User: What surface does this antibody Fv cover on its target, a DUF6894 family protein from Devosia?

Target: MPRYFFDIKDDKESSVDSTGIELPNMDAAIREARRALAEMVGESLRDRGNGDIAVRIRDGAEGPVLLEVSLSTTMPDGKPKQK

Starting design: VH: QVQLVESGGGLVQPGGSLRLSCAASGLTISKNIMNWVRQAPGKGLEWVSVIDIDGKINYADSVKGRFTISRHNSKNTLYLEMNSLRPEDTAVYYCARLDVERRYAMDVWGQGTTVTVSS VL: DIQLTQSPSSLSASVGDRVTITCQASQDIYTKLNWYQQKPGKAPKLLIYDASTLQTGVPSRFSASGSGTDFTFTISSLQPEDIATYYCQHFYYILNRGSTFGGGTKVEIK

In silico complex, binder last:
């Protein structure tokens, strides 16, 4: 099985995955990344924060693949809510 | 031979604190994904906390904010600092190594140390 | 979070019987499911990892299969020393490197 590495970045922190995990294929890696992203988005919505959350999948051959979500709030004057 | 030995369990009152230790031999704590797993009397296994090779830490929701996992690399020892203890924290506490080379499973366990939280 | 549901919670069987335990995951976990044996008063012991791979030194009467959400653990011929509680477990690597355990299946001899 190929080994996939999952780097995570949000407004508070970033981390590089030096360990990795063996998964059957890139489709499986993307599903795992979506699972992680869904949890991070849930926490972000609870905190009422704005920002970007990203998961980057690395393998030596097919990567990188980036999954990214932006959360923003637009105020009545058309400007984003400031953090 | 690979071995994990927990210690530091005991009787403590609700609201009290306790620090558990897990001494390792035959493996290096800082080069492994290390876990605390607990088991209340007559109940199943409950994962408590993890510290990975990169130093990333996570906790079960039931202990988040009250428990702190850490390690001391030169002593080759894993710790669980438990604060604001509740009766439901009464359990046998195990440390376990999770293998990430092939198994992605807890293949080395300690014998456990017992924590009793009671008035 | 992923939940693991084991069935049954307990069973009683005779020596020599075939025993089957199931574990259902709330989401697709591929083959990333492990099985542990815990005898009374002892630490858990890894029996099977990656859905079906027998850990070194584990007797061949133990086997397991499954992928996705449905997993099965089998003891082909129950022995007296197999009296224990059996747990399935999943390690979800990516975000938090956490684990979840099934509720356990207590196996007893009639």
């Amino acid at each position: 099985m190929p080994r996939y590495f999952f780097d995570i970045k949000d407004d508070k922190e970033s981390s590089v995955d030096s360990t990795g995990i063996e998964l059957p294929n890139m489709d499986a890696a993307i599903r795992e990344a979506r699972r992680a992203l869904a949890e991070m988005v849930g926490e972000s919505l609870r905190d009422r924060g704005n920002g970007d959350i990203a998961v980057r999948i690395r393998d030596g051959a097919e990567g990188p693949v980036l999954l990214e979500v932006s959360l923003s709030t637009t105020m009545p004057d058309g400007k984003p809510k400031q953090k | 031979q690979v071995q994990l030995v927990e210690s530091g369990g005991g009787l403590v009152q609700p609201g009290g604190s306790l620090r558990l230790s897990c001494a390792a031999s035959g493996l290096t704590i800082s080069k492994n994904i290390m876990n605390w797993v607990r088991q209340a009397p007559g109940k199943g296994l409950e994962w408590v906390s993890v510290i990975d090779i990169d130093g990333k830490i996570n906790y079960a929701d039931s202990v988040k904010g009250r428990f702190t996992i850490s390690r001391h690399n030169s002593k080759n020892t894993l710790y669980l600092e438990m604060n604001s203890l509740r009766p439901e924290d009464t359990a046998v506490y195990y440390c376990a190594r999770l293998d990430v080379e092939r198994r992605y499973a807890m293949d080395v366990w300690g014998q456990g140390t017992t924590v009793t939280v009671s008035s | 979070d992923i939940q693991l549901t084991q069935s049954p919670s307990s069973l009683s069987a005779s020596v020599g019987d075939r025993v089957t335990i199931t574990c259902q995951a709330s989401q697709d976990i591929y083959t990333k499911l492990n099985w542990y044996q815990q005898k009374p008063g002892k630490a858990p012991k890894l029996l099977i990892y990656d859905a079906s791979t027998l850990q070194t030194g584990v007797p061949s009467r133990f086997s397991a299969s499954g992928s996705g959400t449905d997993f099965t653990f089998t003891i082909s011929s129950l022995q007296p020393e197999d009296i224990a509680t059996y747990y399935c477990q999943h390690f979800y690597y990516i975000l938090n490197r956490g684990s979840t355990f099934g509720g356990g299946t207590k196996v007893e001899i009639k």

Model: It covers one face of a helix, an adjoining loop and nearby strand residues. The structures and binding effects described here are all computed, not measured. Binder residues carry HC (heavy chain) or LC (light chain), unlabelled residues are the target's, and numbering is sequential along each chain.

User: The first variant is HC Lys56Arg + LC Tyr30Gln + LC Ile94Thr. HC Lys56 hydrogen-bonds to Ser15, LC Tyr30 lies against Ala28 and Glu32 and hydrogen-bonds to Arg31, and LC Ile94 rests on Phe6 and Glu32. What happens?

Model: Predicted binding is weaker, and no reliable pose emerges. Trading two bulky side chains for smaller polar ones may cost packing, but the three effects cannot be separated.

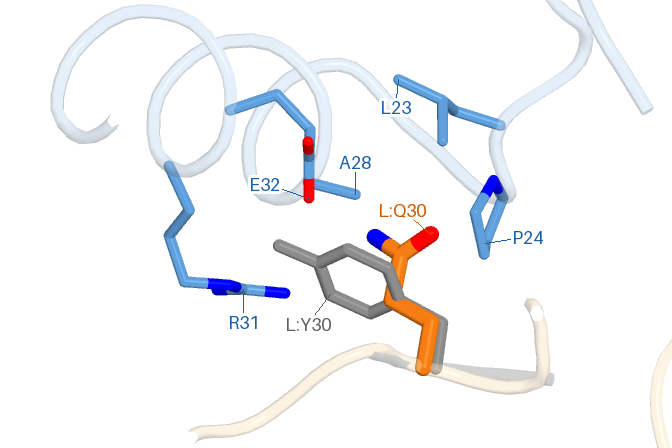
LC Tyr30Gln overlaid on the earlier pose near Ala28, Arg31 and Glu32, with the old side chain gray, the new one orange and target residues blue. Here and below, any dashes link polar atoms that lie close in one sampled model; the text goes by what most predictions agree on, which may be fewer bonds.

User: What about HC Glu101Met + LC Tyr30Asp? The backbone of HC Glu101 hydrogen-bonds to Arg3, and LC Tyr30 sits on the helix.

Model: Computed binding goes down, with the placement uncertain. Possibly aspartate suits the acidic Glu32 poorly, or Arg3 misses a nearby negative charge.

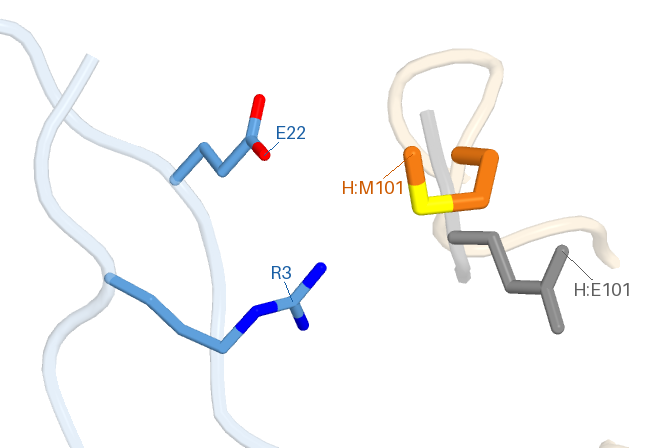
HC Glu101Met overlaid on the earlier pose, with Arg3 and Glu22.

User: And HC Asp54Gln + LC Tyr30Arg? Besides replacing that tyrosine, it changes an aspartate that hydrogen-bonds to Ser18, close to the like-charged Asp17.

Model: This variant is less likely to bind, by the model. Its contacts are unresolved, but any relief of repulsion near Asp17 seems insufficient to offset the other effects.

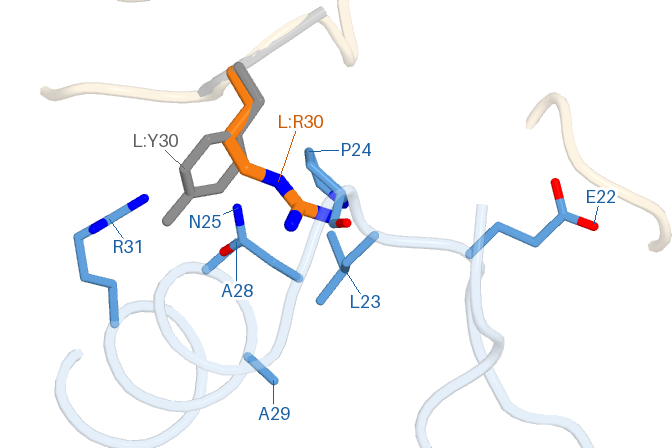
LC Tyr30Arg overlaid on the earlier pose, near Pro24, Ala28 and Arg31.

User: How does HC Val100Pro do alone? The valine touches Thr19 and makes a backbone hydrogen bond to Arg3.

Model: Predicted binding is about the same, so the starting design stays the running best. Proline keeps the Thr19 contact without the Arg3 bond, which suggests that bond matters little.

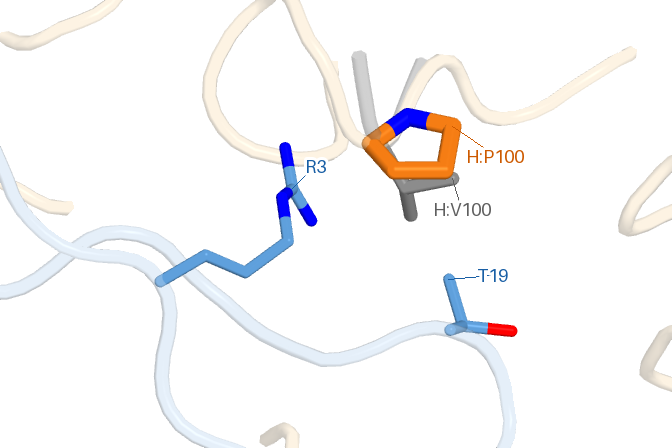
HC Val100Pro with Arg3 and Thr19.

User: Next is HC Glu101Asp + LC Asp28Ser. Their backbones hydrogen-bond to Arg3 and Arg35, respectively.

Model: It is expected to be a weaker binder, and has no dependable pose. Backbone bonds could survive either change, so the earlier contacts do not explain this.

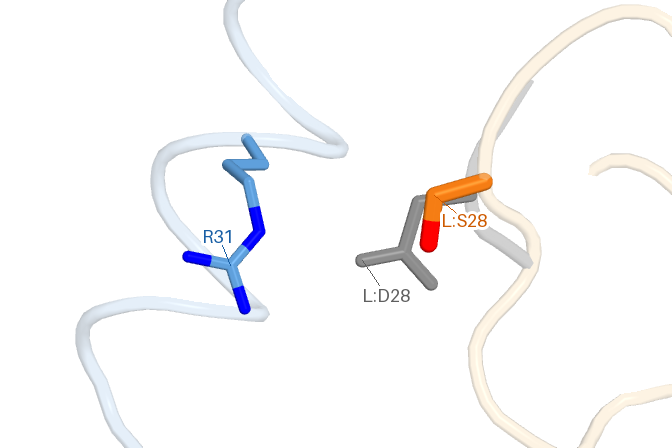
LC Asp28Ser overlaid on the earlier pose, beside Arg31.

User: What of LC Tyr30Gly + LC Leu95Ile? Both old residues lie on the helix, the leucine against Ala36, Glu39 and Met40.

Model: Computed binding drops, and the complex is poorly defined. Glycine removes the whole ring and loosens the backbone, a plausible cost, though isoleucine's different branching could contribute.

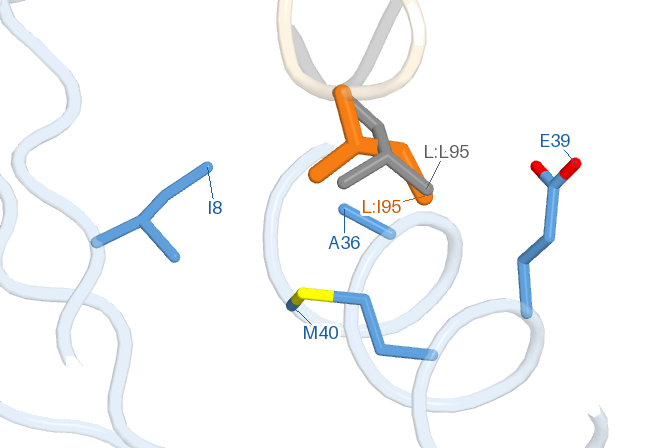
LC Leu95Ile with Ile8, Ala36, Glu39 and Met40.

User: And LC Lys32Leu, where the lysine hydrogen-bonds to the Glu22 backbone?

Model: Predicted binding is stronger, making this the running best. The leucine settles against Ile21, while HC Arg103 takes up the Glu22 backbone bond and adds a salt bridge to that residue. Three HC hydrogen bonds to Arg3 disappear. An uncharged side chain probably suits the nonpolar Ile21 better.

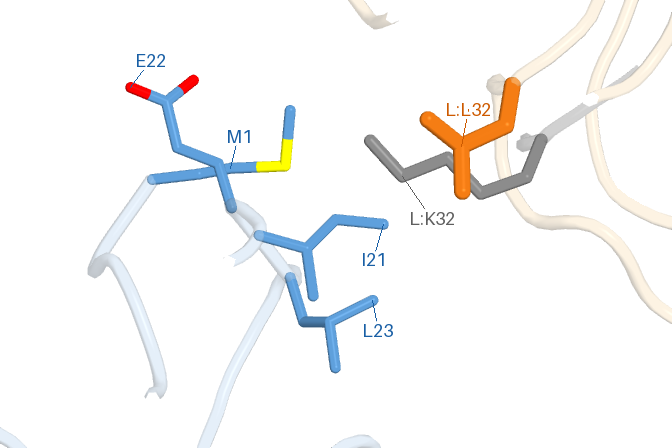
LC Lys32Leu with Ile21, Glu22 and Leu23.

User: Now HC Glu101Trp + HC Tyr104Trp + LC Ile94Met. HC Glu101 has no steady contact at this point, HC Tyr104 touches Ile21 and hydrogen-bonds to the Gly20 backbone, and LC Ile94 meets Phe6 and Glu32.

Model: Predicted binding is far weaker, with no trustworthy arrangement. Two tryptophans might crowd CDR-H3, and flexible methionine might fit Phe6 less snugly.

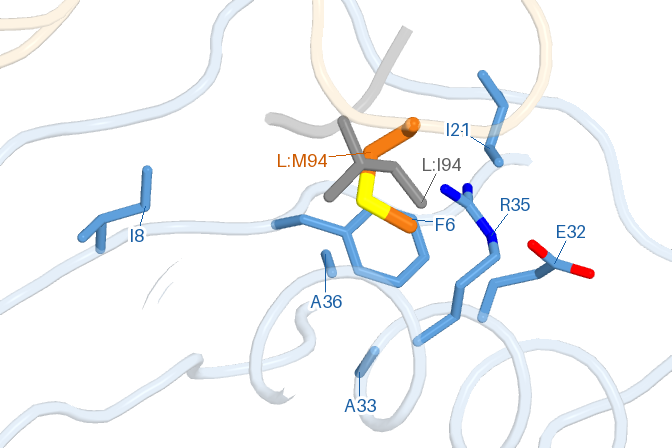
LC Ile94Met near Phe6, Ile21, Glu32 and Ala36.

User: How about HC Tyr104Asp + LC Tyr30Gly? HC Tyr104 lies by Gly20 and Ile21. LC Tyr30 now spans Leu23, Pro24, Ala28 and Glu32, hydrogen-bonding to Arg31 and Glu32.

Model: By the model, it is less likely to bind, and where it sits is unclear. Losing both rings presumably uncovers nonpolar surface that aspartate and glycine cannot bury.

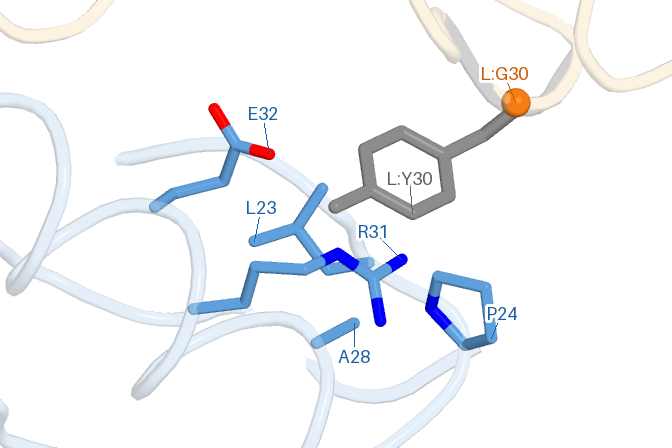
LC Tyr30Gly overlaid on the earlier pose, near Leu23, Pro24, Ala28 and Glu32.

User: And HC Asp54Trp + LC Tyr30Leu, replacing the Ser18 hydrogen-bond partner and the same LC tyrosine?

Model: Computed binding goes down, again without a settled pose. Leucine is nonpolar but lacks tyrosine's flat ring and hydroxyl, and tryptophan may be too bulky beside Ser18.

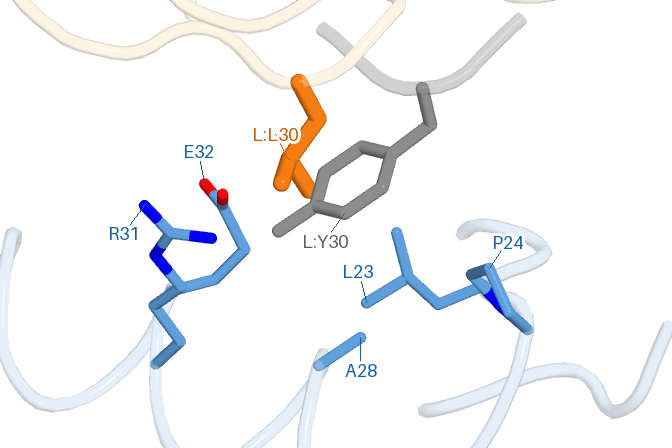
LC Tyr30Leu with Leu23, Pro24, Ala28, Arg31 and Glu32.

User: Consider HC Asp54Glu + LC Leu32Thr + LC Leu95Val. In order, the old residues contact Ser18, Ile21, and the Ala36, Glu39 and Met40 patch.

Model: Predicted binding is essentially unchanged, and the running best stands. The glutamate bonds to Ser18 near Asp17, threonine makes no steady contact, and valine keeps Ala36 and Met40. HC Glu101 gains a salt bridge to Arg3 as HC Arg103 loses its bridge to Glu22. The changes may be tolerated individually or may offset one another.

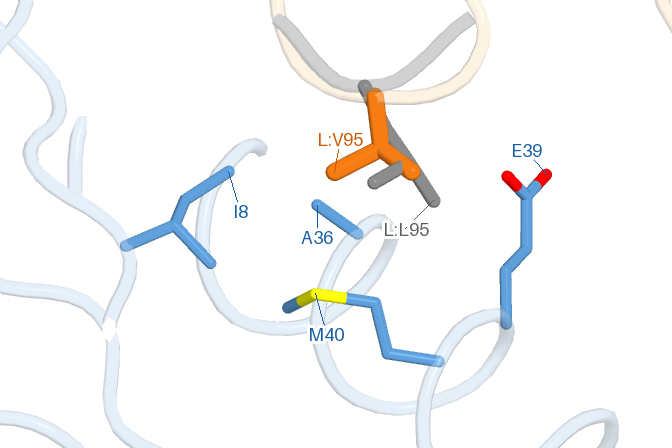
LC Leu95Val with Ile8, Ala36, Glu39 and Met40.

User: What does HC Ile33Trp + HC Val100Pro do? The isoleucine has no steady target contact, and the valine touches Thr19.

Model: It is expected to be a much stronger binder and becomes the running best. Tryptophan packs against Thr19 and hydrogen-bonds to it, while proline touches Thr19 and makes a backbone bond to Arg3. HC Glu101 forms a salt bridge with Arg3, though near the like-charged Glu22, which loses its bridge to HC Arg103. LC Tyr93 trades Thr19 for Phe6.

Proline alone made little difference earlier, so the long reach of tryptophan is the likelier cause, although the two may cooperate.

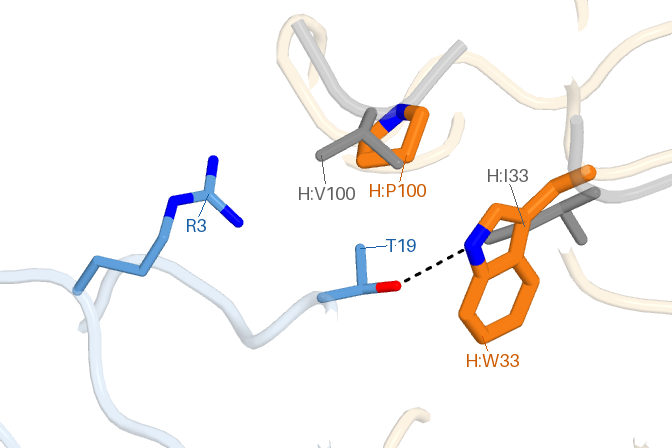
HC Ile33Trp and HC Val100Pro with Arg3 and Thr19.

User: And HC Ile29Val + HC Asp52Asn + LC Asn96Leu? None of these positions touches the target steadily.

Model: Computed binding goes up, so all three join the running best. The new residues make no steady contacts either. HC Asp54 regains a Ser18 backbone bond near Asp17, and HC Lys56 loses its Ser15 bond. The contacts leave the gain unexplained, and it may come from loop shape.

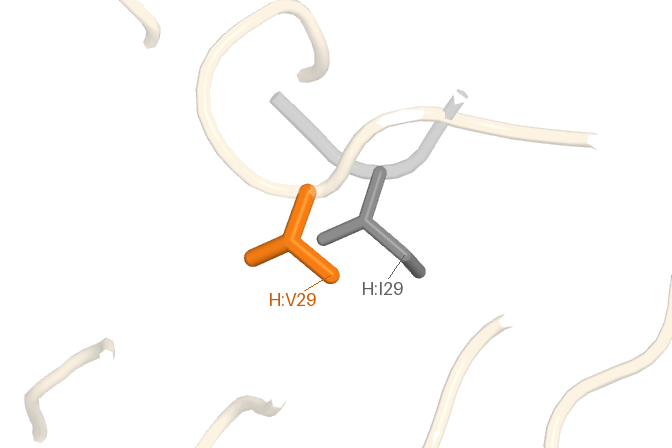
HC Ile29Val, with no target residue close enough to draw.

User: What about LC Leu32Ile, at the Ile21 contact?

Model: Predicted binding holds level, and the leucine stays. Isoleucine only grazes Ile21 and Leu23, while HC Arg103 gains contact with Glu22 and LC Tyr92 with Arg35. Taken with the threonine variant, this suggests that removing the lysine mattered more than close packing.

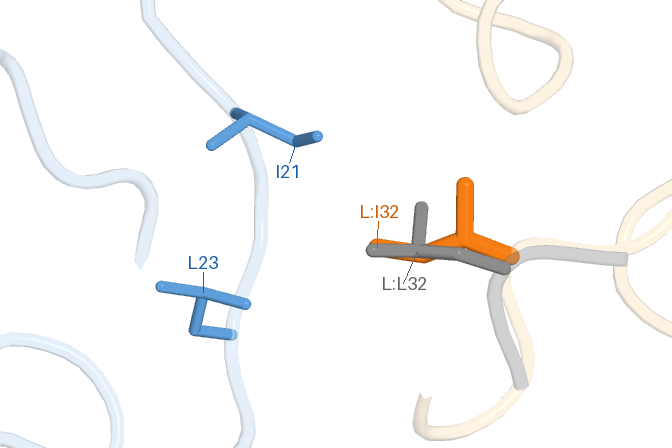
LC Leu32Ile with Ile21 and Leu23.

User: And HC Tyr104Phe? The tyrosine still touches Ile21 and bonds to the Gly20 backbone.

Model: The variant is about as likely to bind, by the model, so the running best keeps tyrosine. Phenylalanine gives up the hydrogen bond but lies against Thr19 and Ile21, implying that the hydroxyl is dispensable.

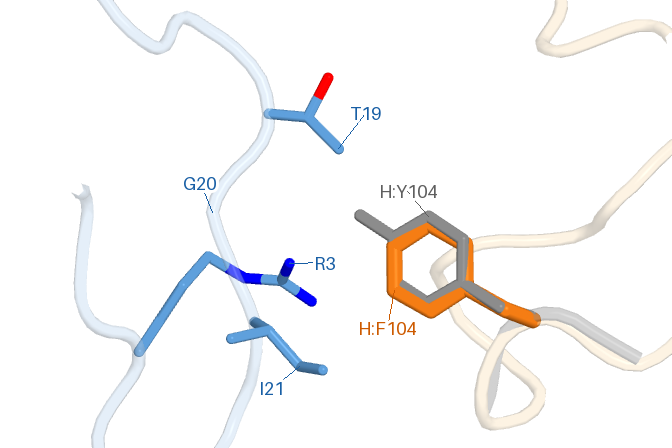
HC Tyr104Phe with Thr19, Gly20 and Ile21.

User: How does LC Asp28Lys + LC Leu95Ala fare? The aspartate just brushes Arg31 and Arg35, and the leucine contacts Ile8, Ala36, Glu39 and Met40.

Model: Predicted binding is weaker. Lysine skims Glu32 and Arg35, and alanine retains only Met40. LC Ile2 and LC Tyr92 gain contacts with Arg35, while LC Asp1 approaches the like-charged Glu39. Lost packing is a likely cause, though a positive charge near Arg35 could also hurt.

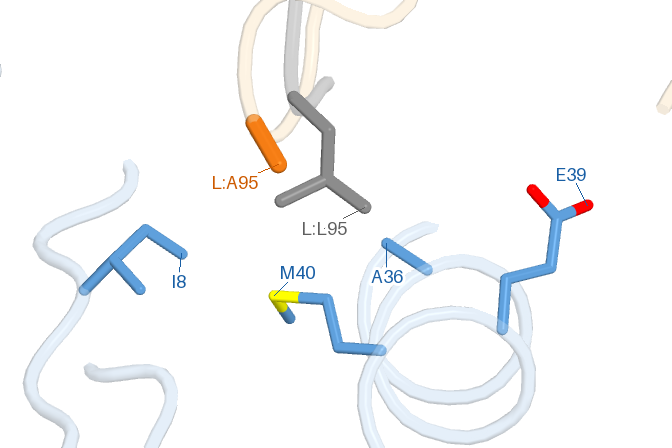
LC Leu95Ala with Ile8, Ala36, Glu39 and Met40.

User: Which design is best overall?

Model: It is the one carrying HC Ile29Val + HC Ile33Trp + HC Asp52Asn + HC Val100Pro + LC Lys32Leu + LC Asn96Leu. Its predicted binding is far stronger than the starting design's, and its modelled interface is moderately confident.

Final design: VH: QVQLVESGGGLVQPGGSLRLSCAASGLTVSKNWMNWVRQAPGKGLEWVSVINIDGKINYADSVKGRFTISRHNSKNTLYLEMNSLRPEDTAVYYCARLDPERRYAMDVWGQGTTVTVSS VL: DIQLTQSPSSLSASVGDRVTITCQASQDIYTLLNWYQQKPGKAPKLLIYDASTLQTGVPSRFSASGSGTDFTFTISSLQPEDIATYYCQHFYYILLRGSTFGGGTKVEIK

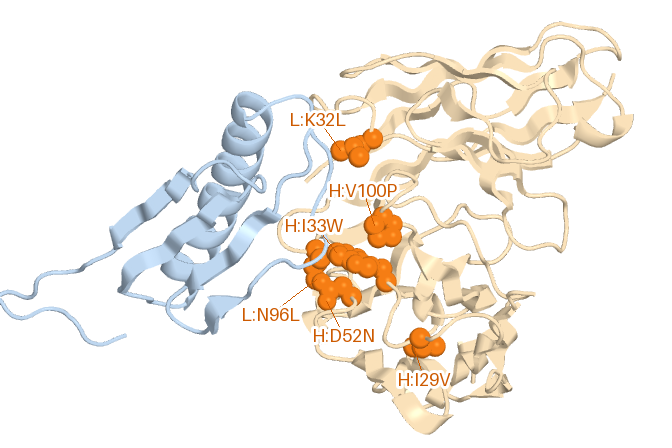
The whole final complex, with the target pale blue, the binder pale orange and side chains that differ from the start as orange spheres.

User: So what does this target want from a binder?

Model: The predictions favor aromatic cover along the Thr19 to Ile21 loop: tryptophan at HC 33 with proline at HC 100, and tyrosine or phenylalanine at HC 104. Beside Ile21, they prefer leucine or isoleucine to lysine at LC 32.

On the helix, they favor tyrosine at LC 30, isoleucine at LC 94 and a nonpolar side chain larger than alanine at LC 95. That evidence is less direct, since these positions only ever change alongside others. LC Tyr93, on Phe6 and the loop, and LC Arg97, paired with Glu39 and Glu43, also form part of the interface but are untested. Acidic residues at HC 54 and HC 101 supply hydrogen bonds to Ser18 and a salt bridge to Arg3.

The combinations to avoid, by these predictions, are those that strip the ring from LC 30 or HC 104, cut LC 95 back to alanine, or put tryptophans at both HC 101 and HC 104.